User: Which surface does this nanobody cover on its target, a DUF1876 domain-containing protein from Nocardia?

Target sequence: MSSLTFWAEPAVLSTSDATITVGAGEVDGGRHDGAERVALVVHTRSASGDITHGSAHLTAAQVTDLIVALTDARDALETDISGIGGAR

Starting nanobody: QLQLVESGGGLVQAGGSLRLSCTASGFTYLMGWFRQGPGKEREFVASIYVYSGDTYYADSVKGRFTISRDNAKNTLYLQMNSLKSEDTAVYYCAASKNVTSYPGVSEDDYKYWGKGTRVTVSS

The two are predicted to dock like this:
């Protein structure tokens, strides 16, 4: 049972059906009590209005890996992977 | 270190309305309202996740109370309509800077507390 206390105001990204919050802080409780991590928090809202809430606490190395993965995903969106002139 | 200052409490007739305010001295992630009536344990009223805007209400106040926040002023509000005598209580503003389990209804989810503001609903 752990949570994370942000050191400063987190960054916020909003989409049409979700809010993503990102910030660094200190883990409170559990196996990793006192550890320094980045929290990635996702709040989603279904068409019926149901709300889901998930989070992950990432080490600096995991953040680096995530940045690479996000960059690759963004590049795939901008690249015609399926064939010449076909992708959007 | 984070300070919470409530205002807006007072005496109001049953059926009336009142708006409580709570100003925070720094950033917050989760904010909520709790209340303690005469001779009763303190109970959850409503919560709001500051950045997503997601809200949750105790069953006893759903449809009558609305929690909201003015991000520019770092101010939390509780609009209380259709007030009943059982709403008489000291109302506490509470806040957290950490990621907590949804929906933030436990007192243990909140590290920072205001001094409270008294609401009395007369018949």
């Amino acid at each position: 049972m752990s949570s994370l206390t942000f050191w400063a105001e987190p960054a916020v990204l909003s989409t049409s059906d979700a809010t993503i919050t990102v910030g660094a802080g200190e883990v409170d409780g559990g196996r990793h009590d006192g550890a320094e991590r980045v929290a990635l928090v996702v709040h989603t809202r279904s068409a019926s209005g149901d709300i889901t809430h998930g989070s992950a606490h990432l080490t600096a190395a995991q953040v680096t890996d995530l940045i690479v993965a996000l960059t690759d995903a963004r590049d795939a969106l901008e690249t015609d992977i399926s064939g010449i002139g076909g992708a959007r | 270190q984070l300070q919470l200052v409530e205002s807006g409490g007072g005496l109001v007739q049953a059926g009336g309305s009142l708006r409580l305010s709570c100003t925070a001295s720094g950033f917050t992630y989760l904010m909520g309202w709790f209340r303690q009536g005469p001779g009763k344990e303190r109970e959850f009223v409503a919560s709001i996740y500051v950045y997503s805007g997601d809200t949750y209400y105790a069953d006893s106040v759903k449809g009558r109370f609305t929690i909201s926040r003015d991000n520019a002023k770092n101010t939390l509000y509780l609009q209380m309509n259709s007030l009943k005598s059982e709403d008489t209580a000291v109302y506490y503003c509470a806040a957290s800077k950490n990621v907590t389990s949804y929906p933030g209804v436990s007192e243990d989810d909140y590290k920072y507390w205001g001094k409270g503001t008294r609401v009395t609903v007369s018949s």

Expert: It lies across a face of beta strands and an adjoining loop near the target's N-terminus. Every structure described here, like every gain, loss or neutral effect, is a computational estimate rather than a measurement. Residues are numbered sequentially along each chain, without an antibody scheme.

User: The binder's Tyr51 hydrogen-bonds to target Glu9 and rests against Glu9, Pro10, Val12 and Thr21. Can Tyr51 to Asn be regarded as beneficial for engaging the target?

Expert: No, it is predicted to be detrimental, so the starting design remains the current lead. This variant cannot be placed reliably on the target, leaving its contacts unknown. A small polar amide may be a poor partner for the largely nonpolar patch around Val12.

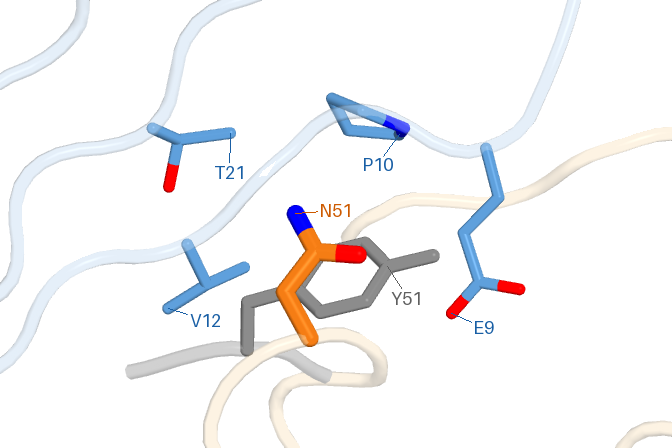
Tyr51 to Asn beside target Glu9, Pro10, Val12 and Thr21, with the old side chain gray, the new one orange and target residues blue. These views use one predicted model apiece and draw its polar contacts as dashes; some don't hold up in repeat predictions, and the text doesn't count them.

User: Binder Lys97 forms a backbone-to-backbone hydrogen bond with target Phe6. Is Lys97 to Arg predicted to improve on the current lead?

Expert: Yes, it is a predicted improvement, and Arg97 is carried forward. The backbone bond persists. Elsewhere, binder Tyr29 gains a hydrogen bond to target His53 but leaves Thr21, and binder Tyr51 stops packing against Glu9. Arginine itself adds no contact, so the gain has no clear explanation.

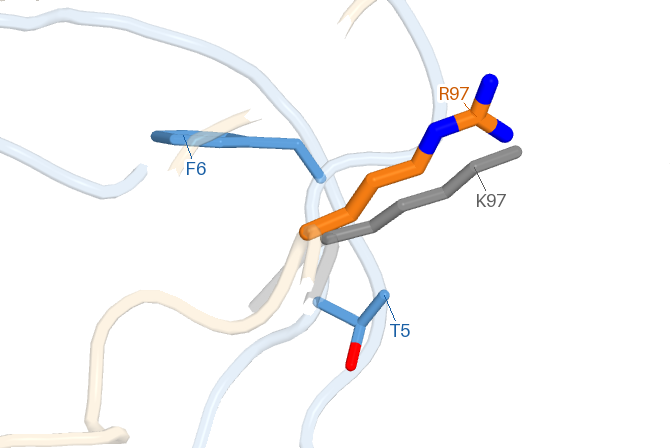
Lys97 to Arg beside target Thr5 and Phe6.

User: Binder Val99 pairs its backbone with target Leu4 and touches Leu4, Phe6, Ala39 and Val41. Weaker or stronger: the binder with Val99 to Asp?

Expert: Much stronger, by prediction, and this variant becomes the current lead. Aspartate keeps the pairing and most of the packing, while adding hydrogen bonds to target Ser55, His57 and the Leu4 backbone. The site apparently has polar partners that a carboxylate can satisfy and valine cannot. Binder Tyr29 also trades His53 for Thr21 and Pro10, while binder Ser52 and Asp54 lose hydrogen bonds to His43.

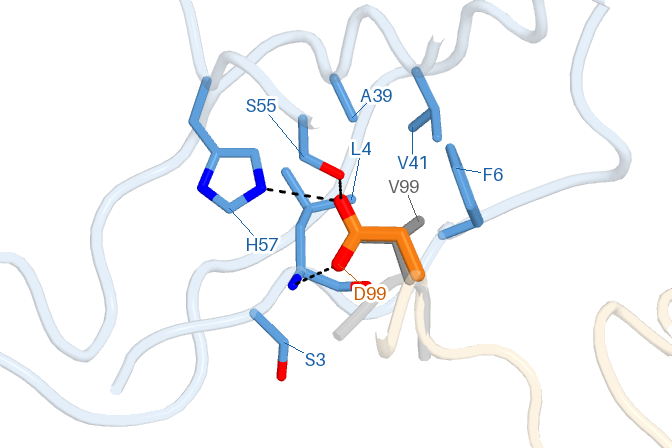
Val99 to Asp among target Leu4, Phe6, Ala39, Val41, Ser55 and His57.

User: Binder Tyr51 still contacts target Glu9, Pro10, Val12 and Thr21. Might the Tyr51 to Pro variant be expected to bind more poorly?

Expert: No, it is expected to bind better, and Pro51 joins Arg97 and Asp99 in the current lead. Proline touches only Val12 and Thr21. Binder Asp54 regains its bond to target His43, and Asp99 reaches target Ala39 and His53, although binder Tyr29 and Ser52 lose contact with His43. Unlike asparagine, proline offers a compact nonpolar ring, and it may also stiffen the loop in a useful shape.

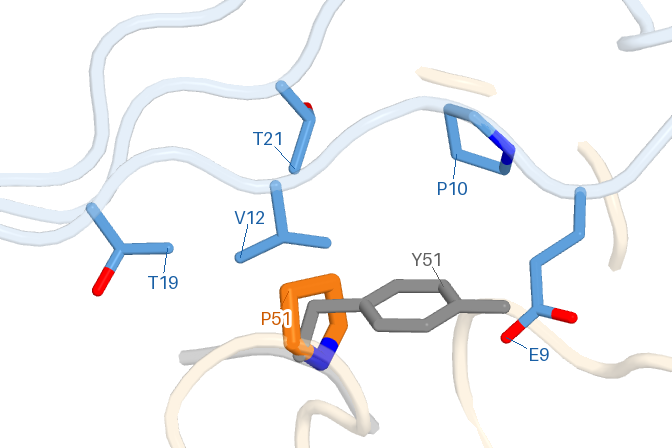
Tyr51 to Pro near target Glu9, Pro10, Val12, Thr19 and Thr21.

User: Binder Phe27 lies along target Phe6, Trp7, Ala8, Glu9 and Pro10. Would Phe27 to Thr be beneficial?

Expert: No, it is computed to be highly detrimental, so Phe27 stays. Threonine reaches only Glu9. Binder Ser52 also loses target Thr19, and binder Asn98 loses its hydrogen bond to the Leu4 backbone. A short side chain probably cannot cover this stretch as a broad ring does.

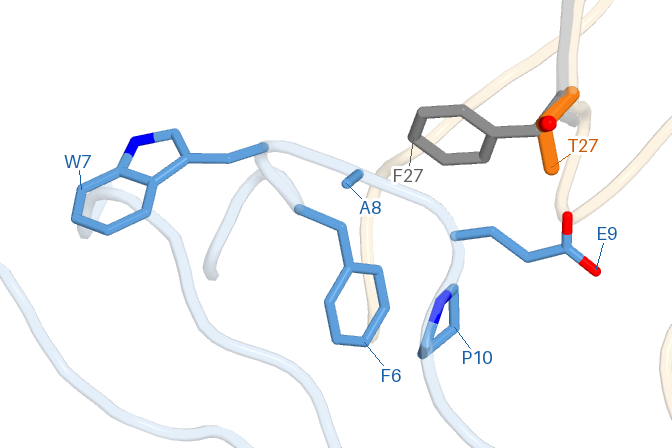
Phe27 to Thr along the target segment from Phe6 through Pro10.

User: Binder Tyr29 sits against target Phe6, Pro10 and Thr21, hydrogen-bonding to the threonine. Is Tyr29 to Trp an improvement on the current lead?

Expert: No, the prediction is a large step backward. Tryptophan touches the same residues but lacks the Thr21 hydrogen bond, and binder Pro51 and Ser52 lose their packing against Thr21 and Thr19, respectively. The bulkier ring may displace the neighboring loop, besides removing a well-placed hydroxyl.

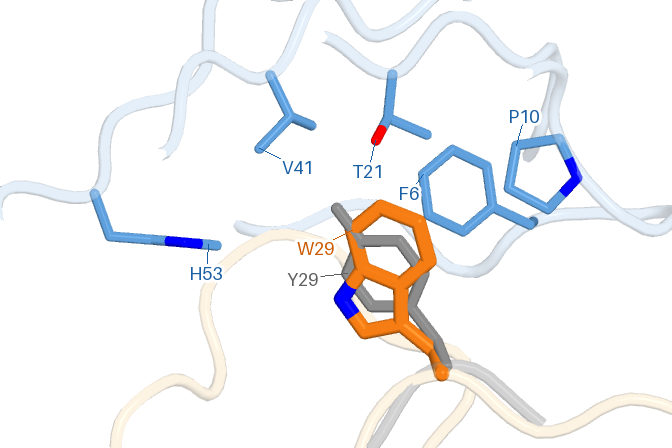
Tyr29 to Trp among target Phe6, Pro10, Thr21, Val41 and His53.

User: Binder Asp99 hydrogen-bonds with target Leu4, His53, Ser55 and His57, and nestles against Leu4, Phe6 and Ala39. Is binding weaker or stronger with Asp99 to Tyr?

Expert: Far weaker, as modelled, so Asp99 is retained. Tyrosine still bonds to Ser55 and His57 and touches more of the target, but binder Tyr49, Pro51 and Ser52 each lose a contact. Accommodating the ring may shift the rest of the interface, and losing the negative charge could also matter.

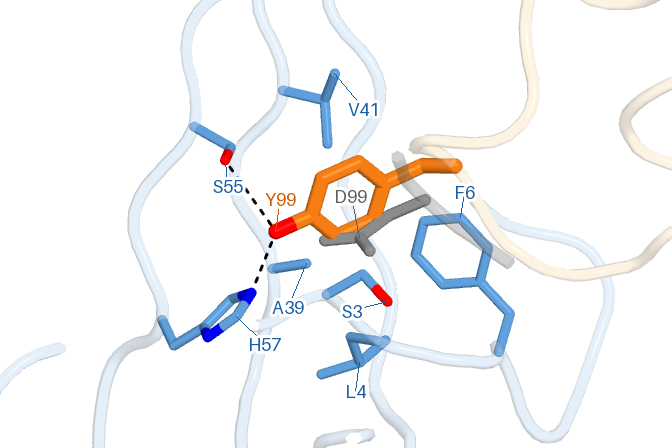
Asp99 to Tyr among target Ser3, Leu4, Phe6, Ser55 and His57.

User: Binder Tyr49 leans on target His43 and His53. Might Tyr49 to Gln make binding poorer?

Expert: Yes, much poorer binding is expected, and the substitution is dropped. Glutamine touches and hydrogen-bonds to His43 but misses His53, while binder Tyr29 loses Pro10 and Thr21. The aromatic ring seems to span both histidines and support Tyr29, a role that a new hydrogen bond does not replace.

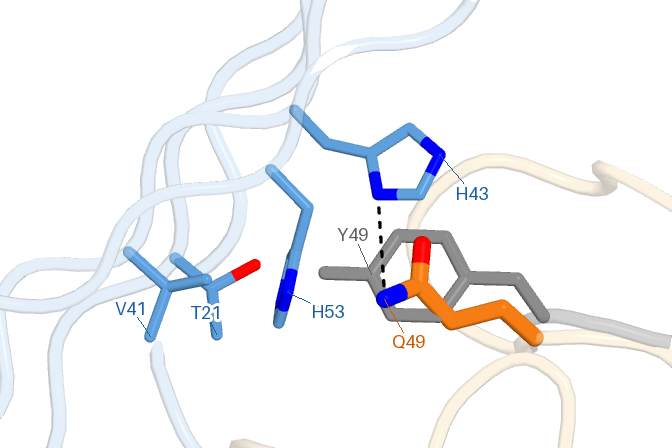
Tyr49 to Gln facing target Thr21, Val41, His43 and His53.

User: Binder Phe27 covers the target from Phe6 through Pro10. Can Phe27 to Leu be considered beneficial?

Expert: No, it is predicted to be strongly detrimental. Leucine retains only Ala8 and Glu9, and binder Tyr29 and Asn98 lose contacts too. Since threonine also fares badly, the likely requirement is the reach and flat face of phenylalanine, which hydrophobicity alone does not supply.

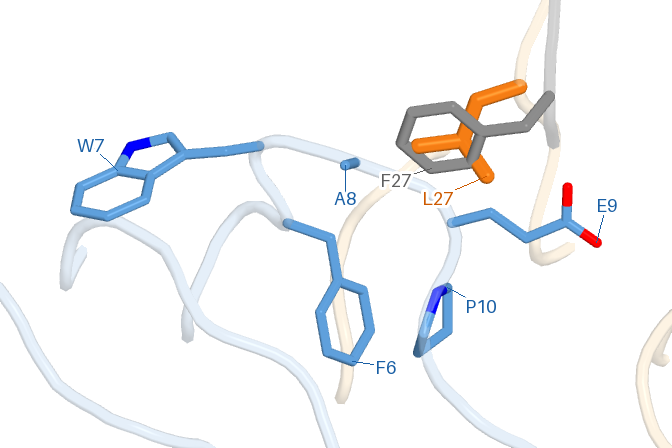
Phe27 to Leu beside target Phe6, Trp7, Ala8, Glu9 and Pro10.

User: Tyr29 to Gly removes the binder side chain that meets target Phe6, Pro10 and Thr21. Is that predicted to improve on the current lead?

Expert: No, it is a predicted step backward. Glycine makes no lasting contact with the target, and binder Asn98 loses its hydrogen bonds to target Ser3, Leu4 and Asp28. Removing the ring probably leaves a gap and loosens the loop.

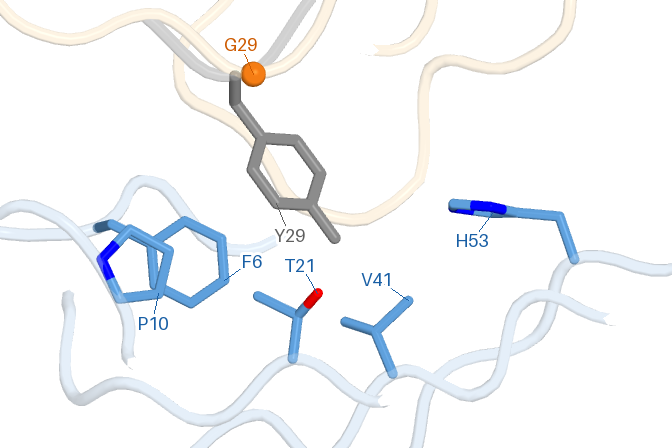
Tyr29 to Gly near target Phe6, Pro10 and Thr21.

User: Binder Asp99 has target Leu4, His53, Ser55 and His57 as hydrogen-bond partners. Weaker or stronger: the Asp99 to Glu variant?

Expert: Weaker in the predictions, so the current lead stands. Glutamate keeps all those bonds and touches target Val41 in place of Ala39, so the contacts do not readily explain the loss. With the charge unchanged, the longer, more flexible side chain may simply fit less comfortably.

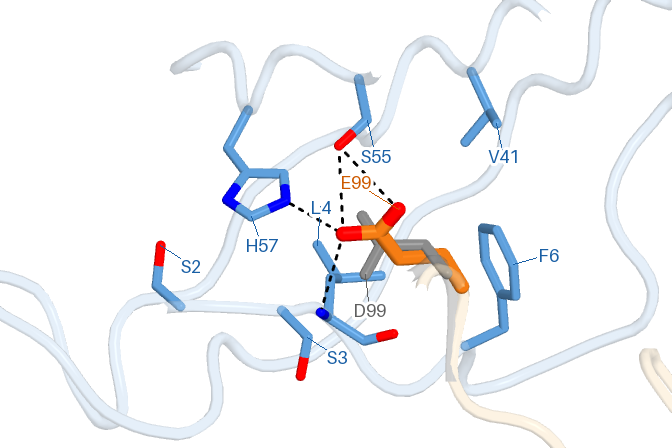
Asp99 to Glu among target Leu4, Phe6, Val41, Ser55 and His57.

User: Binder Tyr102 rests against target His43, Ile51 and His53. Might the Tyr102 to Phe variant bind more poorly?

Expert: No, binding is expected to be similar, and the current lead keeps Tyr102. Phenylalanine meets the same residues, and binder Asp54 picks up target Ile51. This suggests that the ring does the work and the hydroxyl adds little.

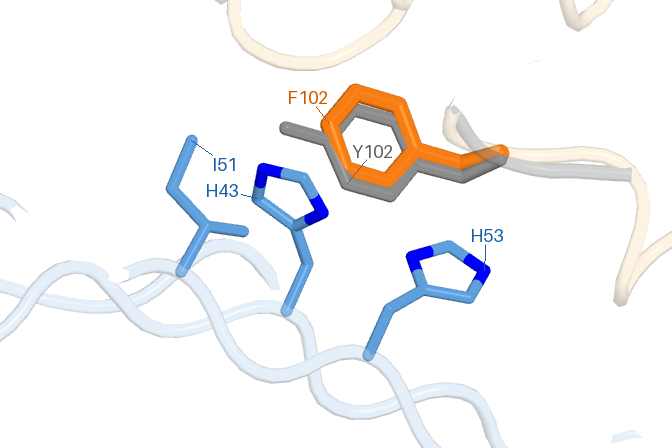
Tyr102 to Phe against target His43, Ile51 and His53.

User: Binder Ser52 touches target Thr19. Is Ser52 to Arg beneficial for engaging the target?

Expert: No, the computed effect is severely detrimental, and Ser52 stays. Arginine leaves Thr19 and lies against target Asp17 and His43 without forming a salt bridge. It may be too long for this spot, and its positive charge could be unwelcome near target Arg45.

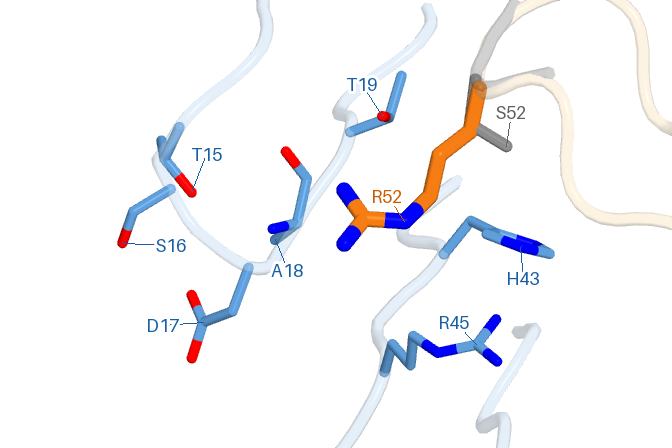
Ser52 to Arg near target Asp17, Thr19, His43 and Arg45.

User: Binder Asp54 hydrogen-bonds to target His43 and forms a salt bridge with Arg45. Would Asp54 to Thr be an improvement?

Expert: No, the two are predicted to be roughly equal, so Asp54 remains. Threonine loses the salt bridge, keeps the hydrogen bond and packs against target His43 and Ile51. Either the added packing offsets the lost charge pair, or that pair contributes little.

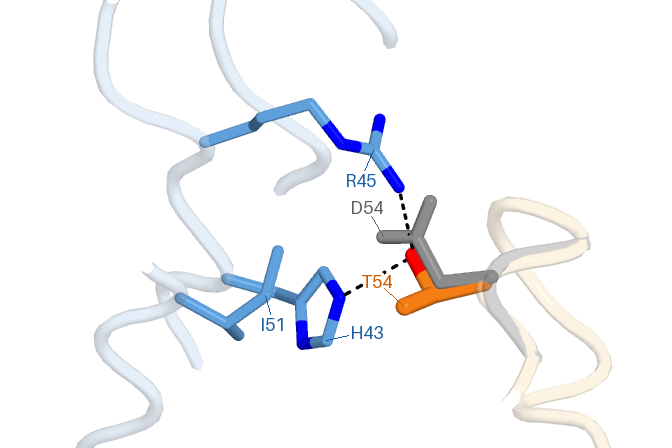
Asp54 to Thr beside target His43, Arg45 and Ile51.

User: Binder Tyr29 packs against target Phe6, Pro10 and Thr21 and bonds to Thr21. Weaker or stronger with Tyr29 to His?

Expert: Weaker, according to the prediction, and Tyr29 is kept. Histidine still touches Phe6 and Thr21 but loses Pro10 and the hydrogen bond, while binder Pro51 slips off Thr21. Together with tryptophan and glycine, this suggests that the site favors tyrosine's particular size and hydroxyl placement.

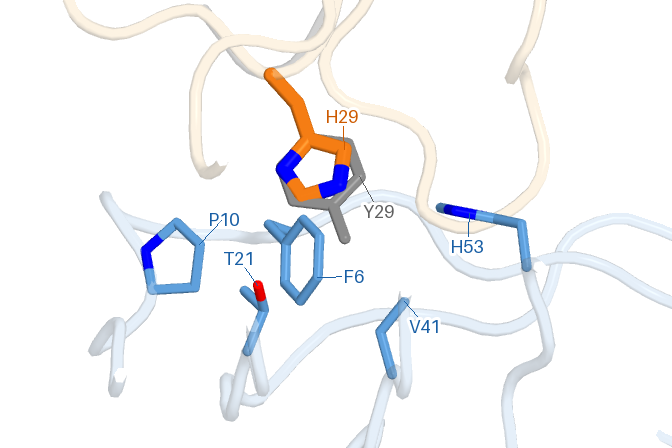
Tyr29 to His near target Phe6, Pro10 and Thr21.

User: Binder Tyr49 spans target His43 and His53. Might poorer binding be expected from Tyr49 to Leu?

Expert: Yes, poorer binding is expected, so Tyr49 stays. Leucine touches only His43. Binder Tyr29 loses Pro10 and its bond to Thr21, and binder Pro51 also loses Thr21. As with glutamine, a shorter, nonaromatic side chain appears unable to bridge the histidines or keep its neighbors seated.

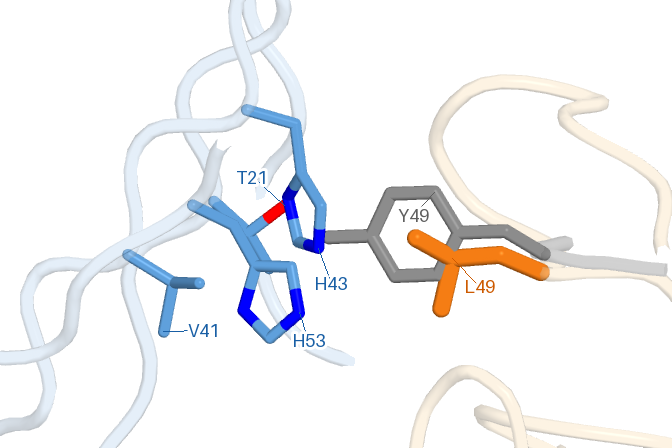
Tyr49 to Leu facing target Thr21, Val41, His43 and His53.

User: Which design comes out best overall?

Expert: The variant combining Lys97 to Arg, Val99 to Asp and Tyr51 to Pro. It is predicted to bind far better than the starting nanobody, and its interface is modelled with confidence.

Its sequence: QLQLVESGGGLVQAGGSLRLSCTASGFTYLMGWFRQGPGKEREFVASIYVPSGDTYYADSVKGRFTISRDNAKNTLYLQMNSLKSEDTAVYYCAASRNDTSYPGVSEDDYKYWGKGTRVTVSS

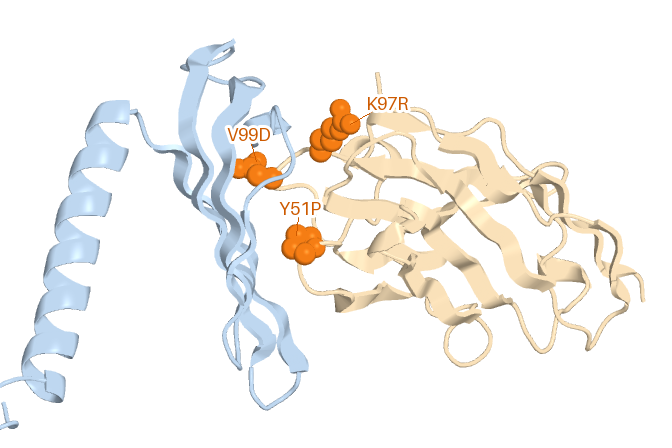
The whole final complex, with the target pale blue, the binder pale orange, and the substituted Pro51, Arg97 and Asp99 side chains as orange spheres.

User: What does this target want from a binder?

Expert: The predictions favor aromatic rings of particular sizes on the binder: Phe27 along the target's Phe6 through Pro10, Tyr29 with its hydrogen bond to Thr21, and Tyr49 across His43 and His53. They also favor backbone pairing from binder positions 97 and 99 to target Phe6 and Leu4, with arginine preferred over lysine at 97 and a short carboxylate at 99 reaching Ser55 and His57. Compact residues suit the patch at target Val12, Thr19 and Thr21, namely proline at binder position 51 and serine at 52.

There is latitude at binder position 102, where tyrosine or phenylalanine serves, and at 54, which accepts aspartate or threonine. The predictions argue against removing the rings at 27 and 49, enlarging or shrinking Tyr29, placing asparagine at 51 or arginine at 52, and lengthening the side chain at 99, even when the replacement touches more of the target.